# Mutating a minibinder against a Pikeienuella monooxygenase

The target is an antibiotic biosynthesis monooxygenase from Pikeienuella, possibly one domain of it: MIVITGEIEFHPEDAWPAMSAALAMMESSAAEDGCFVYRFYADILNPRRFRVYEEWRDEAALQAHFRSPHMAVFQEKLGKLRVLDRRLYRMSVDVVASLGAGAGGV

The starting binder is a helical protein of 81 residues: GKKTLKELNKIRKDFFAEQRKAFAKEKKKILKKAAADSPEGKARLKALREKYYPKQDKFYLKFFALIAASGFTLRDALKAQ

Backbone model:
Amino acid sequence: MIVITGEIEFHPEDAWPAMSAALAMMESSAAEDGCFVYRFYADILNPRRFRVYEEWRDEAALQAHFRSPHMAVFQEKLGKLRVLDRRLYRMSVDVVASLGAGAGGV
Amino acid sequence: GKKTLKELNKIRKDFFAEQRKAFAKEKKKILKKAAADSPEGKARLKALREKYYPKQDKFYLKFFALIAASGFTLRDALKAQ
């Protein structure tokens, strides 16, 4: 399993169109074969700073995502926005274990 | 009170139009005195962003509350554009 996670910070004026682009990207990416999770989260205290969190089955699924038409549309939309910071990381994950097993979970 | 989606969009657009005008006016004054890539220009532009960005960030917190108070989700407001 592959995890992609990172942060993207926008000019405050561009936060609204960034949220709109992220919403469309989440909807399209969630429908992809081999996408387990694809979500954007806004920082409560800085809503122009988003965390993306993605889980992909394997390299083939991730590469298909990078080549997708909705990725091209998303990158074009981002190209019109003022990105102040972008940091993205890839992680290879061998084991996933749930820590929650009921009301008294982690 | 409660707002329509059209009124919410106008509130957001009007706020940022005012902020853009004010920021641009102050930026022009700075650039008349110092080049943007000079140490002084960089410091003054940084201070200008630190003056305006918190106001714009605070606007969003109030705006999200106004969307909810108007009976809409964030998804509703984003899709109504």

The site centers on a helical stretch of the target bearing Pro12, Glu13, Ala15, Trp16, Met19, Ser20, Leu23 and Glu27. Beside it lie His11, the loop from Ile44 to Arg48, and Leu84 on a strand. Every structure and binding effect described here comes from computation, and none from experiment.

Each mutant is made from the baseline, the best design so far, and compared with it.

## D57E/I67K

Does the D57E/I67K mutant bind the target less or more avidly than the baseline?

Prediction: Far less avidly.

In the binder's second helix, Asp57 forms a salt bridge with target Arg48, and Ile67 rests against target Trp16. Glutamate keeps the charge but lengthens the reach, while lysine brings a charge to a nonpolar contact. Either could hurt, and the mutant has no reliable pose to show which.

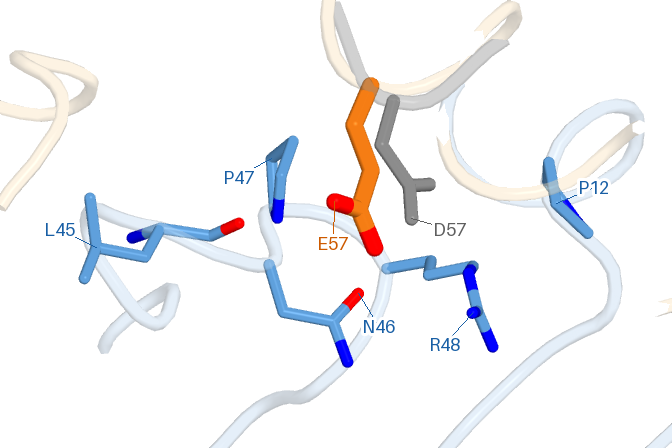
D57E is overlaid on the baseline pose near target Pro47 and Arg48, with the old side chain gray, the new one orange and target residues blue. Only one of the repeated predictions is pictured each time, with dashes for its possible hydrogen bonds; the description keeps to bonds found in a majority of the models.

## L78K/K79R

What happens to affinity when L78K/K79R is introduced?

Prediction: Affinity falls.

In the binder's third helix, Leu78 lies against target Trp16, Met19, Ser20 and Leu23, while Lys79 touches target Leu23 and pairs with Glu27. The mutant's placement is uncertain. Since arginine preserves a positive charge, the likelier problem is lysine on the largely hydrophobic patch.

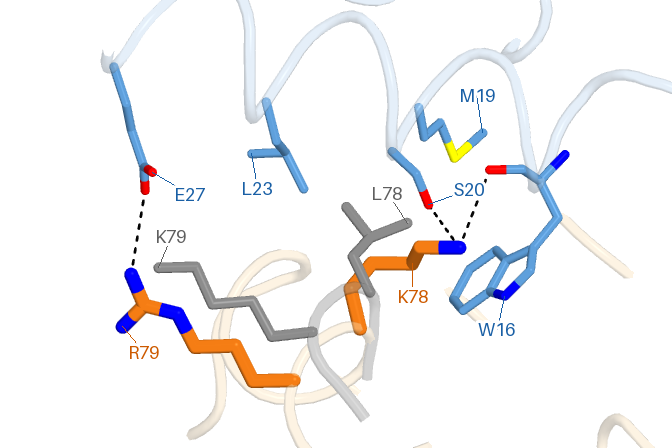
L78K and K79R are shown with target Trp16, Met19, Ser20, Leu23 and Glu27.

## A77G/Q81P

What happens to binding when the binder carries A77G/Q81P?

Prediction: Binding probably deteriorates sharply.

Binder Ala77, in the third helix, and Gln81, at the chain's end, both touch target Trp16. Glycine removes a methyl group and tends to loosen helices, and proline constrains the backbone. Together they may unsettle this contact, though no dependable pose emerges.

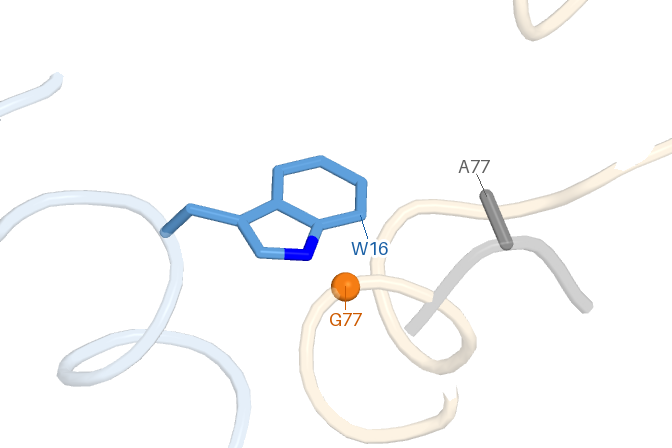
A77G is overlaid on the baseline pose beside target Trp16.

## R12K/F64L

Is the R12K/F64L mutant a less or more avid binder than the baseline?

Prediction: Less avid.

Binder Arg12 reaches target Trp16 from the first helix, and Phe64 meets target Met19 and Pro47 from the second. Both mutations look conservative, yet each removes a flat group, guanidinium or phenyl. Shape may therefore matter, but the new contacts cannot be modelled with confidence.

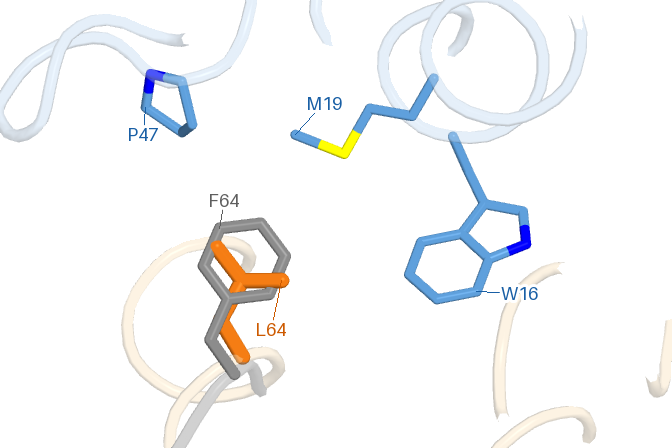
F64L is shown with target Trp16, Met19 and Pro47.

## F16N/F63T

How does affinity respond to F16N/F63T?

Prediction: Affinity falls.

Binder Phe16, in the first helix, covers target Pro12 and Glu13, and binder Phe63, in the second, contacts target Trp16. Small polar replacements plausibly lose both nonpolar packing and helix stability. The mutant does not settle into a convincing pose.

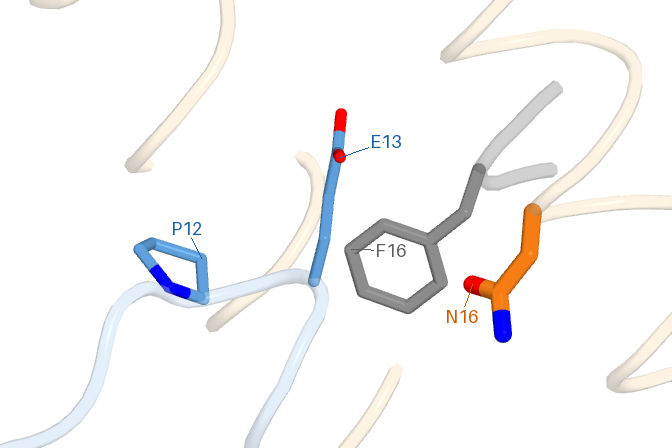
F16N is shown with target Pro12 and Glu13.

## F64V/A77M

What becomes of binding with F64V/A77M?

Prediction: Binding probably deteriorates.

Valine may be too short to take over from binder Phe64 against target Met19 and Pro47. Methionine may be too large for the space Ala77 occupies beside target Trp16. With no trustworthy pose, both ideas remain inferences.

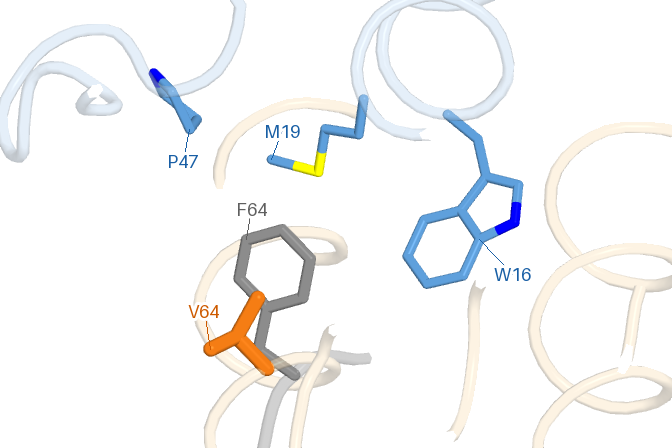
F64V is shown with target Trp16, Met19 and Pro47.

## R20V/D57E

Does R20V/D57E make the binder hold the target less or more avidly?

Prediction: Less avidly.

Binder Arg20, in the first helix, forms a salt bridge with target Glu13 that valine cannot make. Glutamate at binder position 57 could still pair with target Arg48, but with altered geometry. The pose is unresolved, and neither mutation can be singled out.

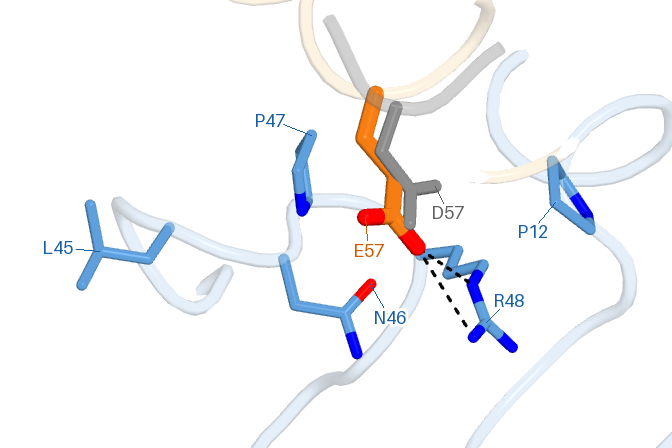
D57E is shown with target Pro12 and the loop from Leu45 to Arg48.

## Q56S/K58P

What happens to affinity when Q56S/K58P is introduced?

Prediction: Affinity holds about steady.

In the binder's second helix, Gln56 lies against target Pro12, whereas serine only grazes target Leu45. Position 58 makes no lasting target contact with either side chain. Binder Tyr53 gains a hydrogen bond to target Glu13, and Tyr60 loses one to the backbone of target Trp16, so the changes may offset each other.

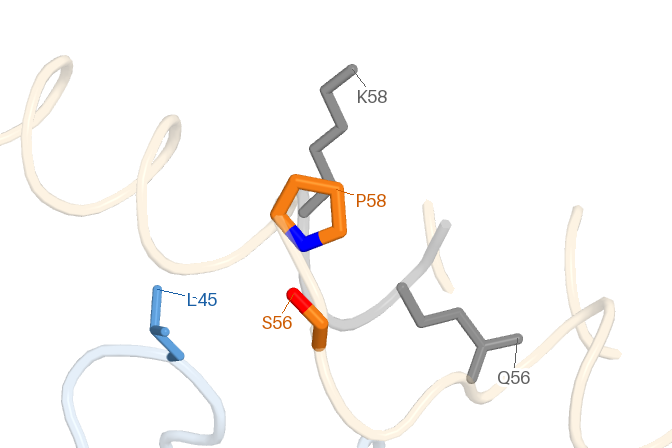
Q56S and K58P are shown with target Leu45, the old binder overlaid on the new pose.

## A35P/Q56N

How does binding fare when the binder carries A35P/Q56N?

Prediction: Binding probably stays level.

Binder position 35 sits in a loop and has no steady target contact before or after. Asn56 keeps the contact with target Pro12, suggesting that a shorter amide serves about as well. Binder Arg20 adds packing against target Glu13, and Asp57 against target Pro47, without evident benefit.

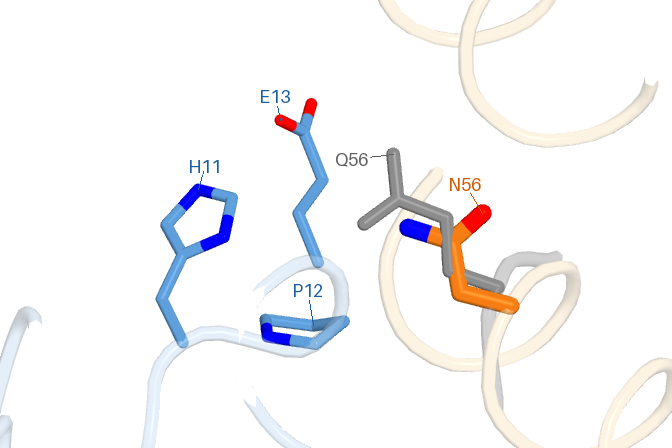
Q56N is shown with target His11, Pro12 and Glu13.

## Y53F/Q81S

Does the Y53F/Q81S mutant bind less or more avidly than the baseline?

Prediction: More avidly.

In the binder's second helix, Phe53 retains tyrosine's packing against target His11 and Pro12, so the hydroxyl appears dispensable. Ser81 still touches target Trp16 and now also hydrogen bonds to it. That bond could explain the gain, but the two mutations are not tested apart. Both carry forward into the new baseline.

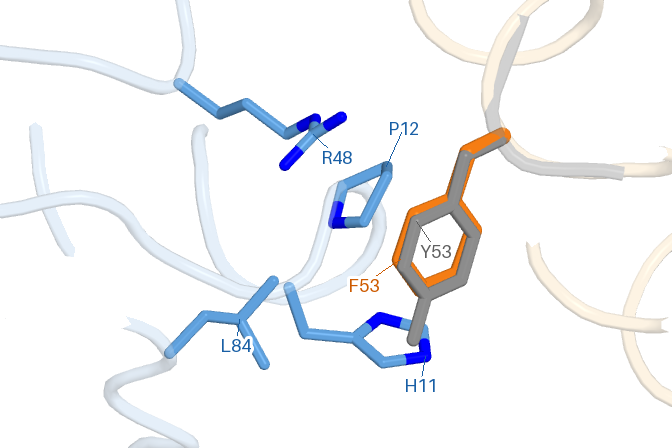
Y53F is shown with target His11, Pro12, Arg48 and Leu84.

## K33E/K79R

What does K33E/K79R do to affinity?

Prediction: Affinity holds about steady.

Binder position 33, in the first helix, makes no persistent target contact with either charge. Arg79 keeps the salt bridge to target Glu27 but loses lysine's contact with Leu23. This tolerance supports the suspicion that L78K is the costly half of L78K/K79R.

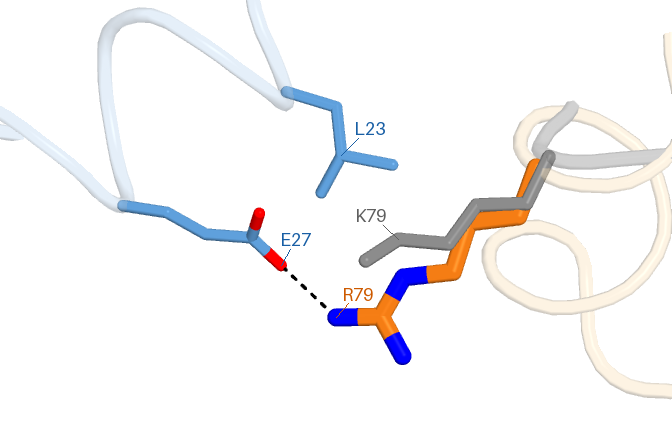
K79R is shown with target Leu23 and Glu27.

## F53I/L78V

What happens to binding with F53I/L78V?

Prediction: Binding probably deteriorates.

Binder Ile53 keeps target Pro12 but loses His11. Val78 reaches the same target residues as leucine, though perhaps less snugly. Elsewhere, binder Leu61 gains packing on target Pro47 and Leu74 on target Met19, while Ile67 loses target Trp16. The rearranged contacts apparently do not make up for the changes at 53 and 78.

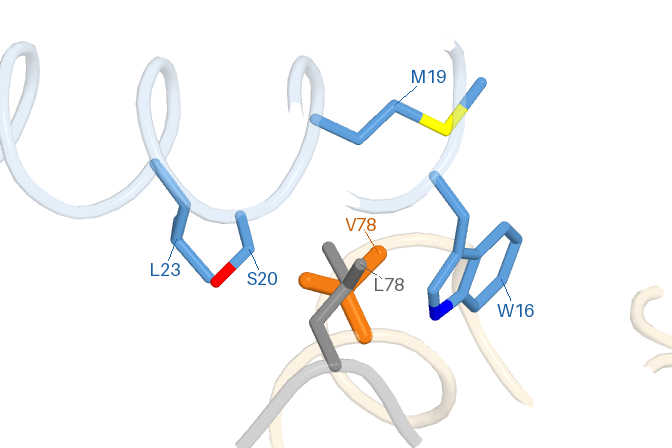
L78V is shown with target Trp16, Met19, Ser20 and Leu23.

## R20Q/F64Y

Is the R20Q/F64Y mutant a less or more avid binder than the baseline?

Prediction: Less avid.

Binder Gln20 touches and hydrogen bonds to target Glu13, but the salt bridge is gone. Tyr64 meets target Met19 just as phenylalanine does in this baseline, and its hydroxyl finds no target partner. The lost charge pair, the added hydroxyl or both may be responsible.

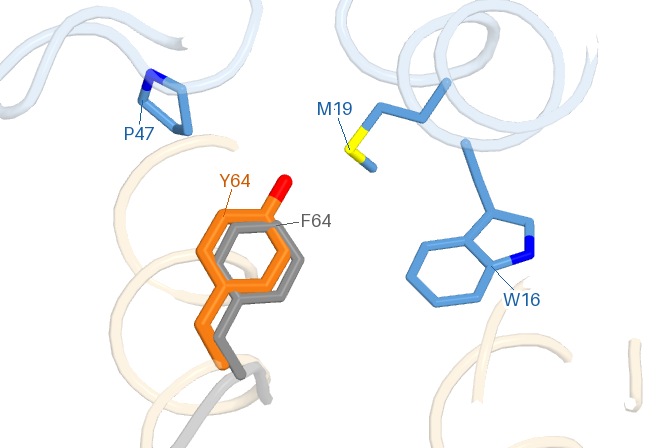
F64Y is shown with target Trp16, Met19 and Pro47.

## R12Q/A77E

What happens to affinity when R12Q/A77E is introduced?

Prediction: Affinity falls steeply.

Binder Arg12 and Ala77 both contact target Trp16. Glutamine removes a positive group of the kind that aromatic rings favor, and glutamate adds bulk and negative charge beside the ring. That is a plausible mismatch, although there is no firm pose to inspect.

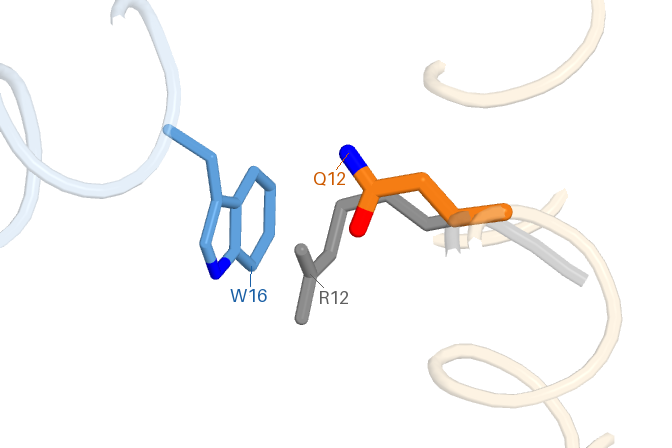
R12Q is overlaid on the baseline pose beside target Trp16.

## F64N/L78Y

What becomes of binding when the binder carries F64N/L78Y?

Prediction: Binding probably deteriorates sharply.

Binder Phe64 and Leu78 both lie against target Met19. Asparagine takes away nonpolar surface, while tyrosine may crowd the patch running from target Trp16 to Leu23. The mutant cannot be placed reliably, so the contribution of each is unknown.

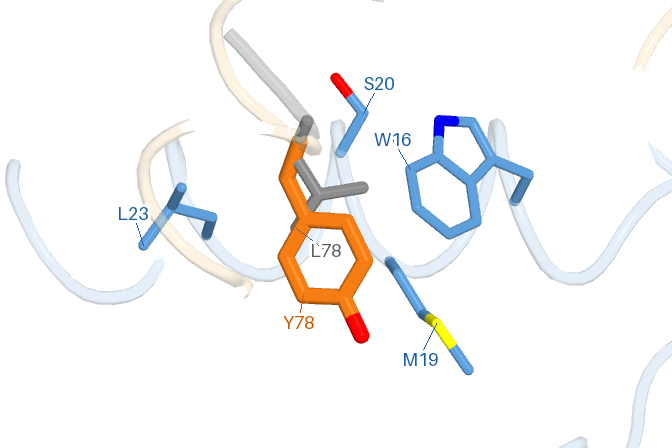
L78Y is shown with target Trp16, Met19, Ser20 and Leu23.

## F53I/F63L

Does F53I/F63L make the binder hold the target less or more avidly?

Prediction: Less avidly.

Binder Ile53 again touches target Pro12 and misses His11. Leu63 keeps the contact with target Trp16, but without an aromatic face. The repeated loss of His11 suggests that position 53 benefits from a ring, though F63L may share the cost.

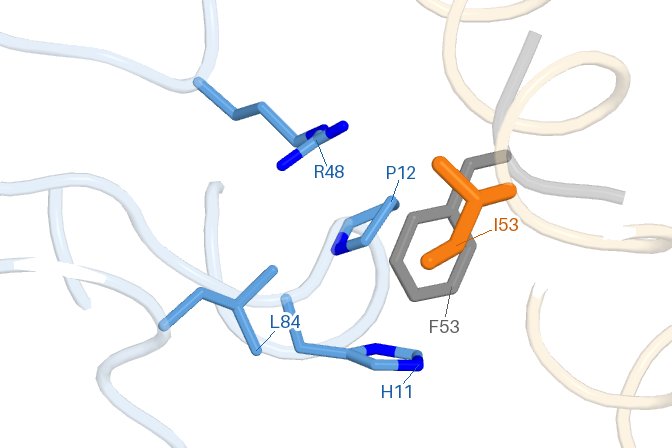
F53I is shown with target His11, Pro12, Arg48 and Leu84.

## Q56M/L61Y

How does affinity respond to Q56M/L61Y?

Prediction: Affinity rises greatly.

In the binder's second helix, Met56 replaces an amide with a nonpolar side chain against target Pro12. Where Leu61 only brushes target Pro47, Tyr61 packs against it and hydrogen bonds to the backbone of target Ile44. Binder Asp57 also gains contact with target Pro47. A firmer hold on the loop and a better match to Pro12 may both contribute. The pair carries forward.

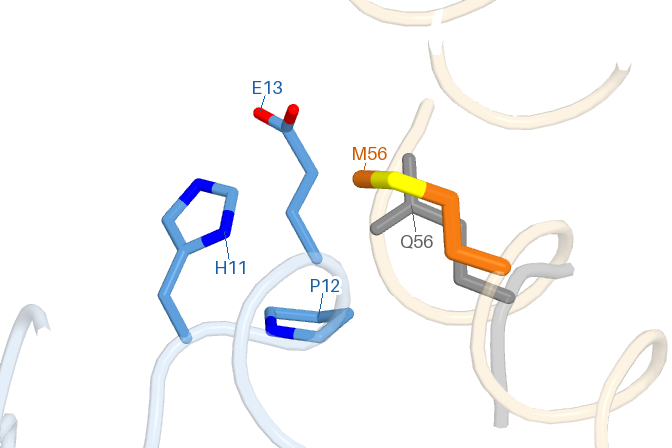
Q56M is shown with target His11, Pro12 and Glu13.

## What this target wants from a binder

The best design carries Y53F/Q56M/L61Y/Q81S. It has a confidently modelled interface and is predicted to bind far better than the start.

Its sequence is: GKKTLKELNKIRKDFFAEQRKAFAKEKKKILKKAAADSPEGKARLKALREKYFPKMDKFYYKFFALIAASGFTLRDALKAS

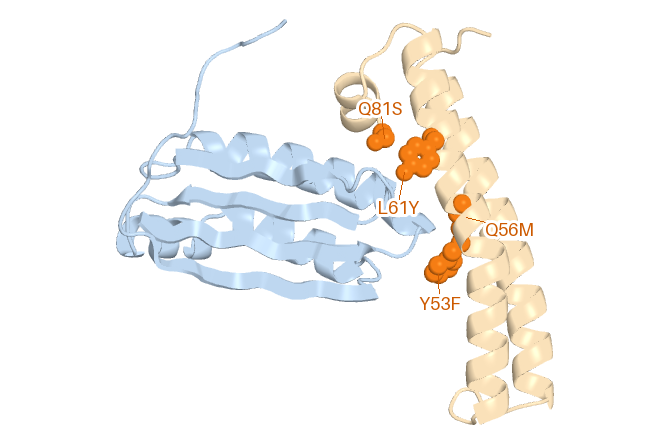
The final complex shows the target in pale blue, the binder in pale orange and the side chains that differ from the start as orange spheres.

The predictions favor a close, mostly nonpolar enclosure of target Trp16, supplied by binder Tyr60, Phe63, Ile67, Leu74, Ala77 and Leu78, together with Arg12 and a hydrogen bond from Ser81. At target Met19 they favor binder Phe64 and Leu78, since every mutant replacing either is predicted to bind worse.

Around target His11 and Pro12, the favored design offers aromatic Phe16 and Phe53 and nonpolar Met56, although small polar residues at 56 perform about as well as glutamine. Its tyrosines combine packing with backbone hydrogen bonds, Tyr60 to target Pro12 and Trp16, and Tyr61 to target Ile44.

The predictions also favor complementary charges: binder Arg20 for target Glu13, Asp57 for target Arg48, and Arg75 with lysine or arginine at 79 for target Glu27.

They argue against new charges at binder positions 67, 77 and 78, against shrinking the interface rings, and against resizing Ala77 or Leu78. Because every mutation is tested with a partner, each of these preferences is an inference from pairs.